The surface this nanobody covers is mostly beta strand: a stretch of small polar side chains, valines and aspartates, with one tryptophan on a strand and another in a loop. It belongs to a cellulose binding domain-containing protein from Micromonospora. Nothing here was tested at the bench, so the structures and all changes in binding are computed predictions.

Target sequence: MNVLAPGGHRGLGVLGPPRRSPSPPASTCALRFSKDTDWGNGYVATVEIVNTGASALDGWTLTWTWPTGWQQVSSGWSANWSQVGTEVRVTSTPDNRRLAAGGGSTSAGFVGTYSGPNVLPGAFRLNGTVCTTR

Starting nanobody: QVQLVESGGGLVQAGGSLRLSCAASGFTGPIYLMAWYRQAPGKEREWVAAIIIPVGLIKYADSVKGRFTISRDNAKNTVYLQMNSLKPEDTAVYYCYVKSSRGYWGQGTQVTVSA

Predicted structure:
Amino acid sequence: MNVLAPGGHRGLGVLGPPRRSPSPPASTCALRFSKDTDWGNGYVATVEIVNTGASALDGWTLTWTWPTGWQQVSSGWSANWSQVGTEVRVTSTPDNRRLAAGGGSTSAGFVGTYSGPNVLPGAFRLNGTVCTTR
Amino acid sequence: QVQLVESGGGLVQAGGSLRLSCAASGFTGPIYLMAWYRQAPGKEREWVAAIIIPVGLIKYADSVKGRFTISRDNAKNTVYLQMNSLKPEDTAVYYCYVKSSRGYWGQGTQVTVSA
């Protein structure tokens, strides 16, 4: 019945330190996924991988999960491409393994196929770390 | 500086042929894709044909299959579009598109097919 307590300055909902949430850690990578030509059941695409972190990389692995079971990497270039089930794995070559800190980048490409909706992946990981997307 | 120079457009009667060329220069890295697009008046730009260079795959839009042939000359970074059995519906500005680290567009060449 007594819903109001006037002297509620010790009210816990107005605690002095509001959570000044620290900014989320800056992402250490950015990934651009670009589809170019699509012929109805297949397409060509490229990925641009950018190291936005403070440390250079020497050797990288890009991964993503397809949202659907019918999306396949058929073939690819400028990296080592593989797919098991819905999991895609893209690994560096000797020629592109080094990505300088603060914006070092490389690109790779592939032919994809699909037999239903061709949905973009929800997230891309570089060496296990989720990238921002561009 | 990357440049794409299209040529070979013109006026032709239905049933005729034209060959378009696109000379690409100034690329500092590998080219992955050479393609032709077209835009008719009042319509969105549409894809016509492509070569996916690293895998040697050639693809065509359904509307041009059997009539158009895309090809390239490696030595000169030139892509061609041989257009046979032309129809009035093929009237458009034809654009060269070349993808390397990023995509580049030519300025376009007009193709006009009269009935």

Residues are numbered sequentially along each chain, without an antibody numbering scheme. At the start, the binder's CDR2 lies across the target's Trp39, Val44, Trp77 and Val111. From CDR1, Tyr32 meets target Trp77 and Leu33 meets Asp36 and Val44, while Tyr97 and Lys99 of CDR3 converge on target Asp36. Each design is compared with the reference, the best design so far, which is initially this starting sequence.

Y32Q+I52Y is predicted to bind far more weakly. In the reference, binder Tyr32 rests against target Trp77, and Ile52 sits among Trp39, Val44 and Trp77. The variant cannot be placed reliably, so its contacts are unknown. Tyrosine may be too large for the space at 52, but the two substitutions cannot be judged separately here.

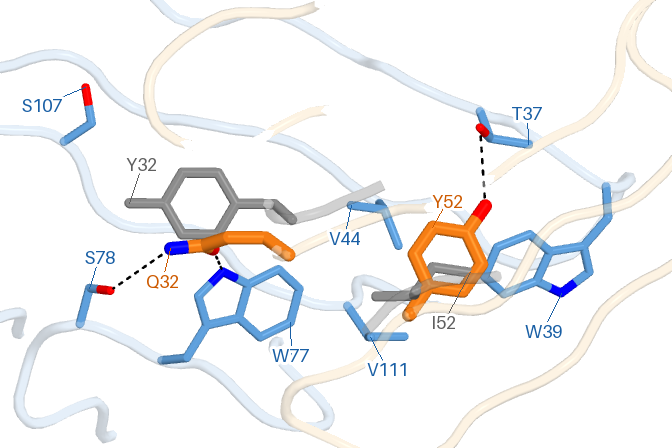
I52Y and Y32Q near target Trp39, Val44 and Trp77, with old side chains in gray, new ones in orange and target residues in blue. Throughout, dashed lines are the polar contacts of just the one model drawn; the description keeps to bonds found in a majority of the models.

K59V leaves predicted binding about where it was. Lysine and valine at this CDR2 position both touch target Trp39, which suggests that the contact depends on carbon atoms and has little use for the charge. The reference keeps its lysine.

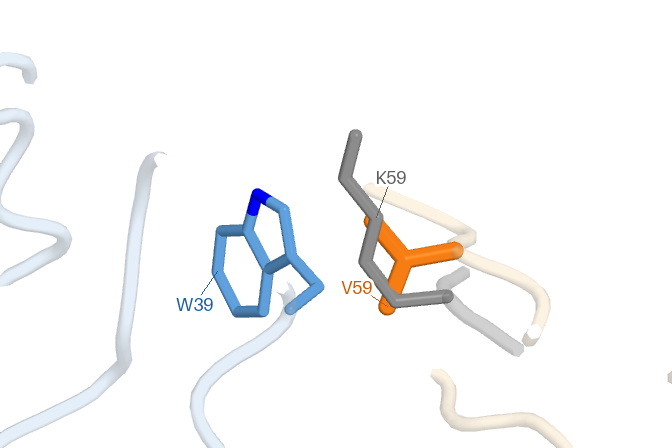
K59V beside target Trp39.

L33Y+K99A comes out far behind in the prediction, with no dependable bound structure. Binder Leu33 had fitted against target Asp36 and Val44, while Lys99 made a salt bridge to Asp36 and a hydrogen bond to Thr46. Alanine can make neither bond, and tyrosine may crowd the leucine's site. Either could be responsible.

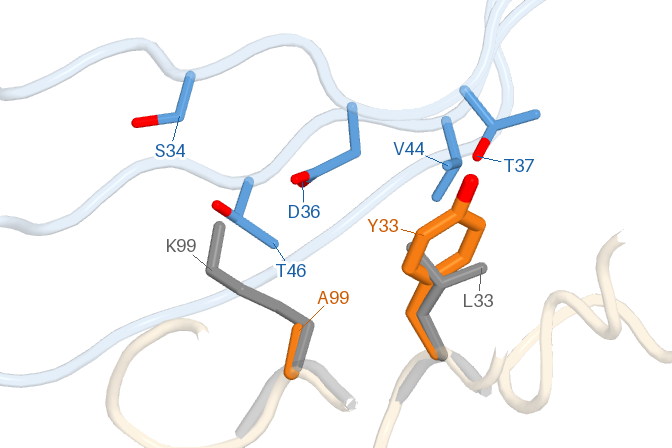
L33Y and K99A, laid onto the earlier design's pose, near target Asp36, Val44 and Thr46.

L33P+K99R is computed to be highly unfavorable. Again the binder's position is uncertain. Arginine retains the positive charge that faced target Asp36, so suspicion falls more naturally on proline, which restricts the backbone and lacks leucine's reach toward Val44. This pair alone cannot settle the matter.

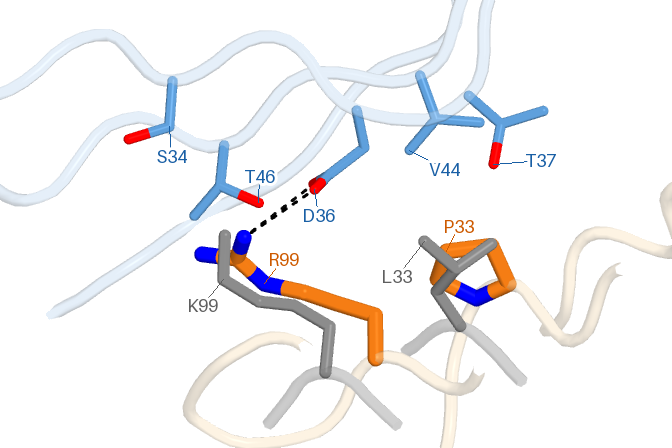
K99R and L33P with target Asp36, Val44 and Thr46.

With I52F+L57I, predicted binding is much weaker, and no convincing complex emerges. Both substitutions reshape CDR2, where Ile52 had contacted target Trp39, Val44 and Trp77, and Leu57 had contacted Trp39 and Val111. A ring at 52 has now accompanied two large setbacks, hinting at limited room, although isoleucine's branch close to the backbone at 57 could also matter.

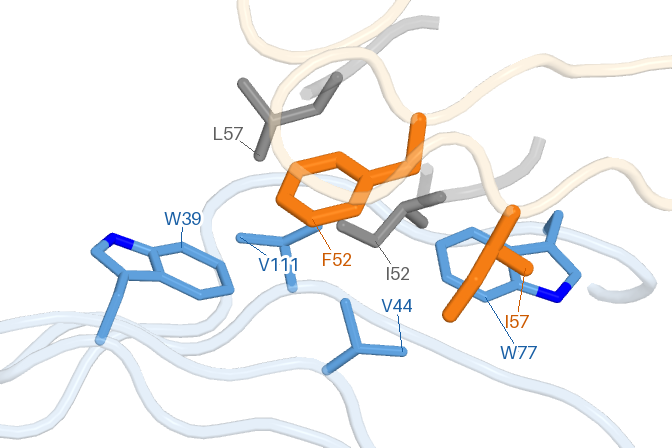
I52F and L57I among target Trp39, Val44, Trp77 and Val111.

L57M+G103A is predicted to bind more tightly and becomes the reference. Binder Met57 touches the same target residues as leucine did, Trp39 and Val111, and its flexible, sulfur-containing chain may settle better against them. Position 103 in CDR3 has no lasting target contact as either glycine or alanine, though alanine could steady the loop. The gain belongs to the pair.

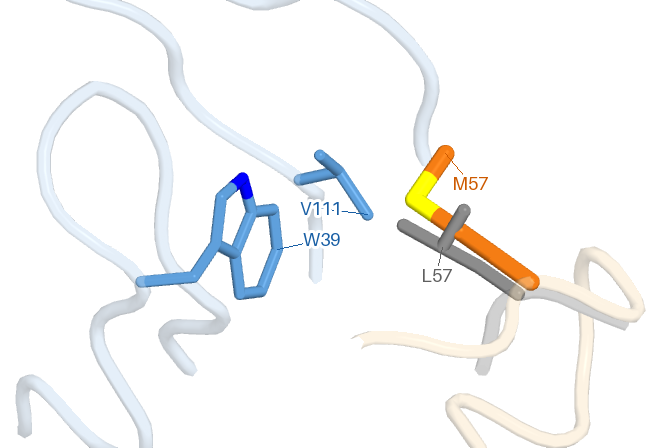
L57M between target Trp39 and Val111.

Y97K makes no appreciable difference to the prediction. Binder Tyr97 leans on target Asp36 and hydrogen bonds to it, whereas lysine forms a salt bridge there. Framework Trp47 also loses touch with target Asp38. The new charge pair seems to be worth about as much as what it replaces, and tyrosine stays.

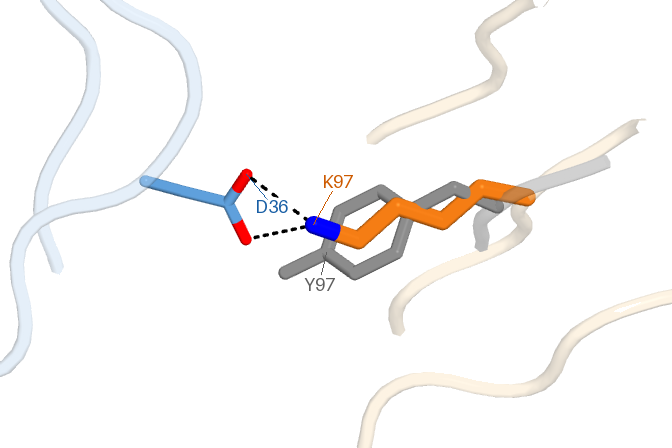
Y97K facing target Asp36.

V55Y falls far behind in the prediction. Valine at this CDR2 position contacts target Trp77. Tyrosine keeps that contact, extends to Ser75 and Gly76, and hydrogen bonds to the Gly76 backbone. These additions do not explain the loss, though the larger ring may be awkward to accommodate. Touching more of the target does not guarantee a better design, and Val55 remains.

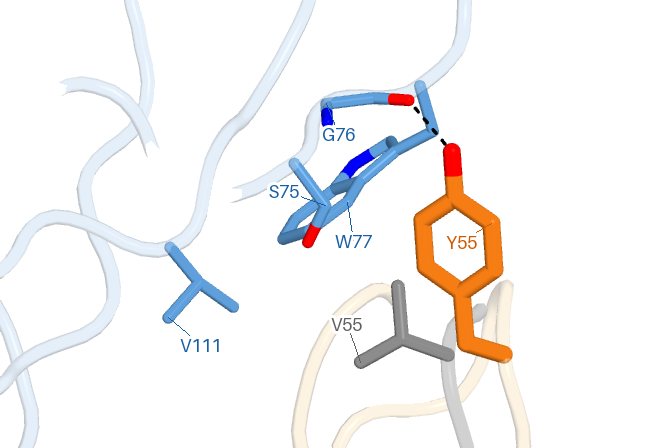
V55Y near target Ser75, Gly76, Trp77 and Val111.

K99R on its own is computed to be favorable, and is carried forward. Arginine preserves the salt bridge to target Asp36 and also lies against Asp36 and Thr46, plausibly helped by its broad, flat guanidinium group. Binder Tyr32 gains contact with target Thr46 and hydrogen bonds to Ser107. Meanwhile, the binder's Leu33, Tyr37 and Ile52 lose their links to target Asp36, Thr37 and Trp39, respectively. This result points to proline as the likely problem in L33P+K99R.

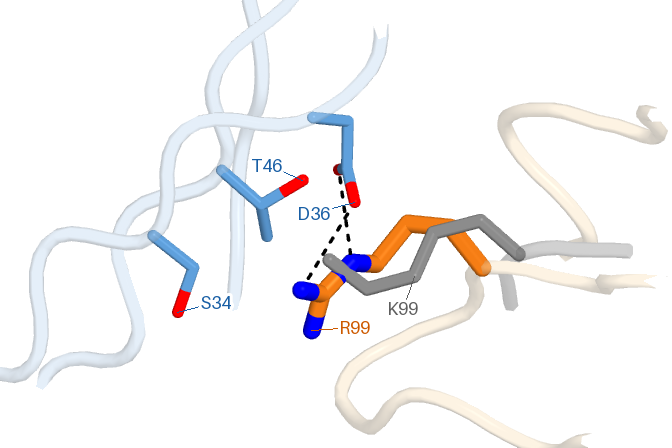
K99R with target Ser34, Asp36 and Thr46.

For P54M+R102W, predicted binding is essentially unchanged. Methionine in CDR2 meets target Trp77 as proline did. In CDR3, Arg102 had a salt bridge to target Glu48 but sat close to the like-charged Arg32, and tryptophan gives up both attraction and repulsion to rest against Glu48. Elsewhere, binder Tyr32 loses its hold on target Thr46 and Ser107, while new contacts form with Asp36, Trp39 and Val111. Neither substitution is kept.

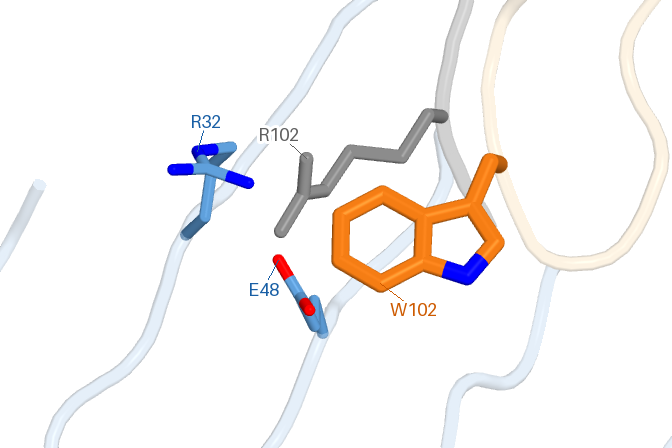
R102W near target Arg32 and Glu48.

R102N also comes out level in the prediction. Asparagine drops the salt bridge to target Glu48 and hydrogen bonds to target Arg32, as does the backbone of binder Ser101. Binder Arg99, however, now lies near that same positive charge. Gains and losses may simply cancel, so the reference stands.

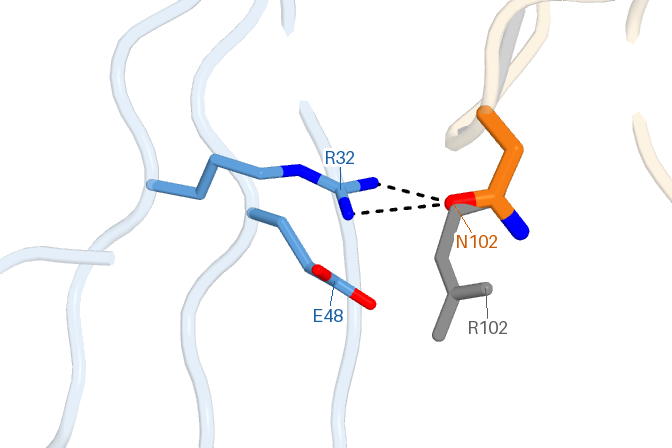
R102N with target Arg32 and Glu48.

R99S+S101K is predicted to bind more weakly. Serine at 99 still hydrogen bonds to target Asp36, but lacks arginine's salt bridge and its contact with Thr46. Binder Ser101 only grazed target Thr46 and Ser107, and lysine finds no stable partner. Binder Tyr32 also loses its hydrogen bonds to Ser107. The missing charge at 99 is the likeliest cause, although it is not isolated, and the design is set aside.

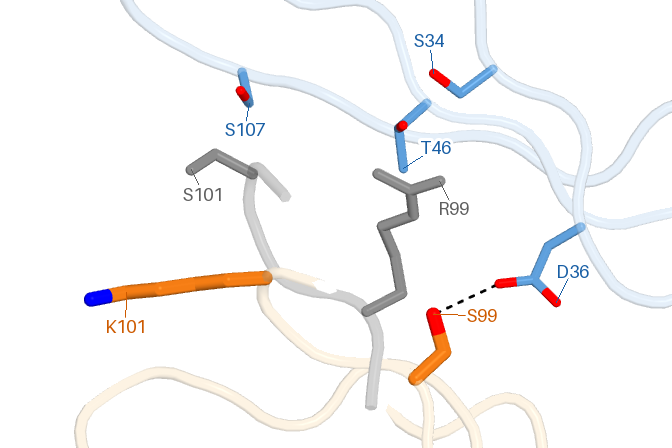
R99S and S101K near target Asp36, Thr46 and Ser107.

Y32P+P54A has little net effect on predicted binding and is not adopted. Binder Tyr32 had contacted target Thr46, Trp77, Ser107 and Ala108, with hydrogen bonds to Ser107, and proline retains only Trp77. Ala54 also stays against Trp77, while binder Leu33 and Ile52 regain target Asp36 and Trp39. The tyrosine looks dispensable in this setting, which casts further suspicion on position 52 in Y32Q+I52Y.

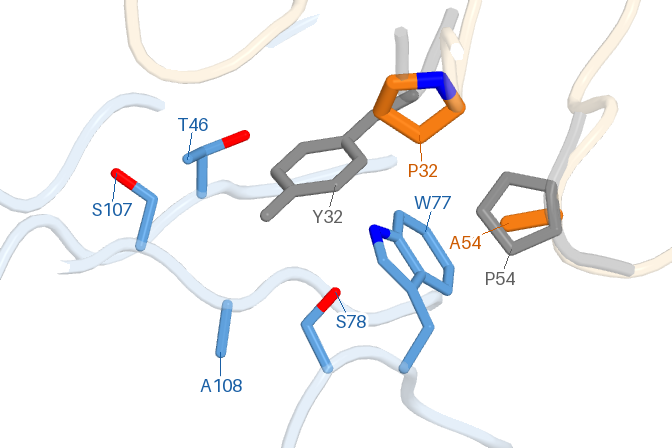
Y32P and P54A around target Thr46, Trp77, Ser107 and Ala108.

The prediction for Y97K+R102H roughly matches the reference, which stays in place. Lys97 again trades tyrosine's interactions with target Asp36 for a salt bridge. His102 gives up target Glu48 to lie against Arg32 and hydrogen bond to it, and binder Leu33 slips away from target Val44. Both CDR3 positions appear to accept more than one kind of partnership.

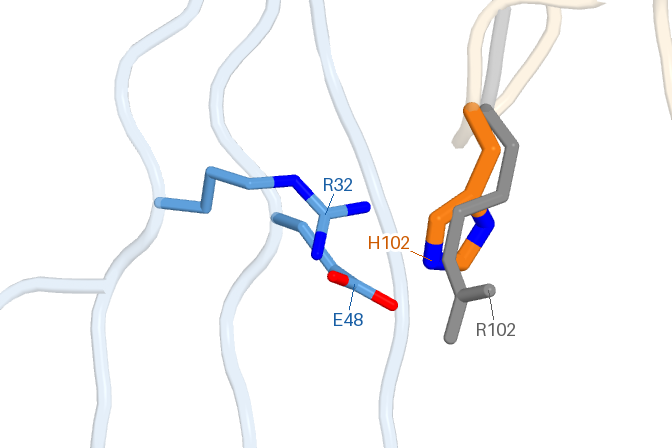
R102H beside target Arg32 and Glu48.

P54A+S101G comes out ahead in the prediction and becomes the reference. Alanine maintains proline's contact with target Trp77, and glycine, like serine, only brushes Thr46 and Ser107. Binder Leu33 picks up target Asp36 and Thr37, and framework Tyr37 hydrogen bonds to the Asp36 backbone, while binder Tyr32 lets go of Thr46 and Ser107. More flexible loops may allow a better seating, but neither substitution was tried alone.

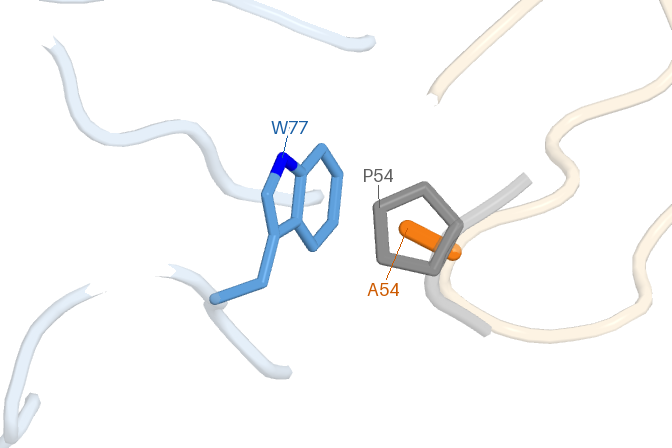
P54A against target Trp77.

That design is the best overall. It carries P54A+L57M+K99R+S101G+G103A, has a confidently modelled interface, and is predicted to bind far more tightly than the starting nanobody.

Final nanobody: QVQLVESGGGLVQAGGSLRLSCAASGFTGPIYLMAWYRQAPGKEREWVAAIIIAVGMIKYADSVKGRFTISRDNAKNTVYLQMNSLKPEDTAVYYCYVRSGRAYWGQGTQVTVSA

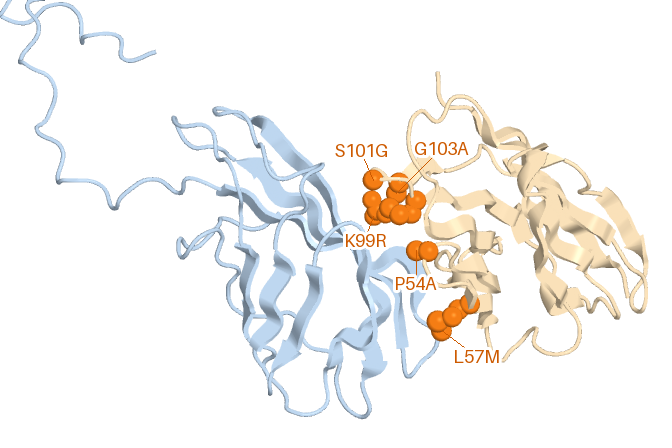
The final complex, with the target in pale blue, the binder in pale orange and side chains that differ from the start as orange spheres.

On this target, the predictions favor a long, positively charged side chain at binder position 99, preferably arginine, to pair with target Asp36 and reach Thr46. Tyrosine or lysine at 97 can support it. They also favor moderately sized aliphatic side chains over the target's tryptophans and valines: Leu33 and Ile52 by Val44, Val55 by Trp77 and Val111, and Met57 joining framework Trp47 at Trp39. Small residues at 54 and 101 are favored as a pair, as is Met57 with Ala103, while positions 32, 59 and 102 tolerate some variety.

The clearest substitution to avoid is tyrosine at 55. Aromatic rings at 52, tyrosine or proline at 33, and loss of the charge at 99 also look unfavorable in the predictions, although each was seen only alongside another change.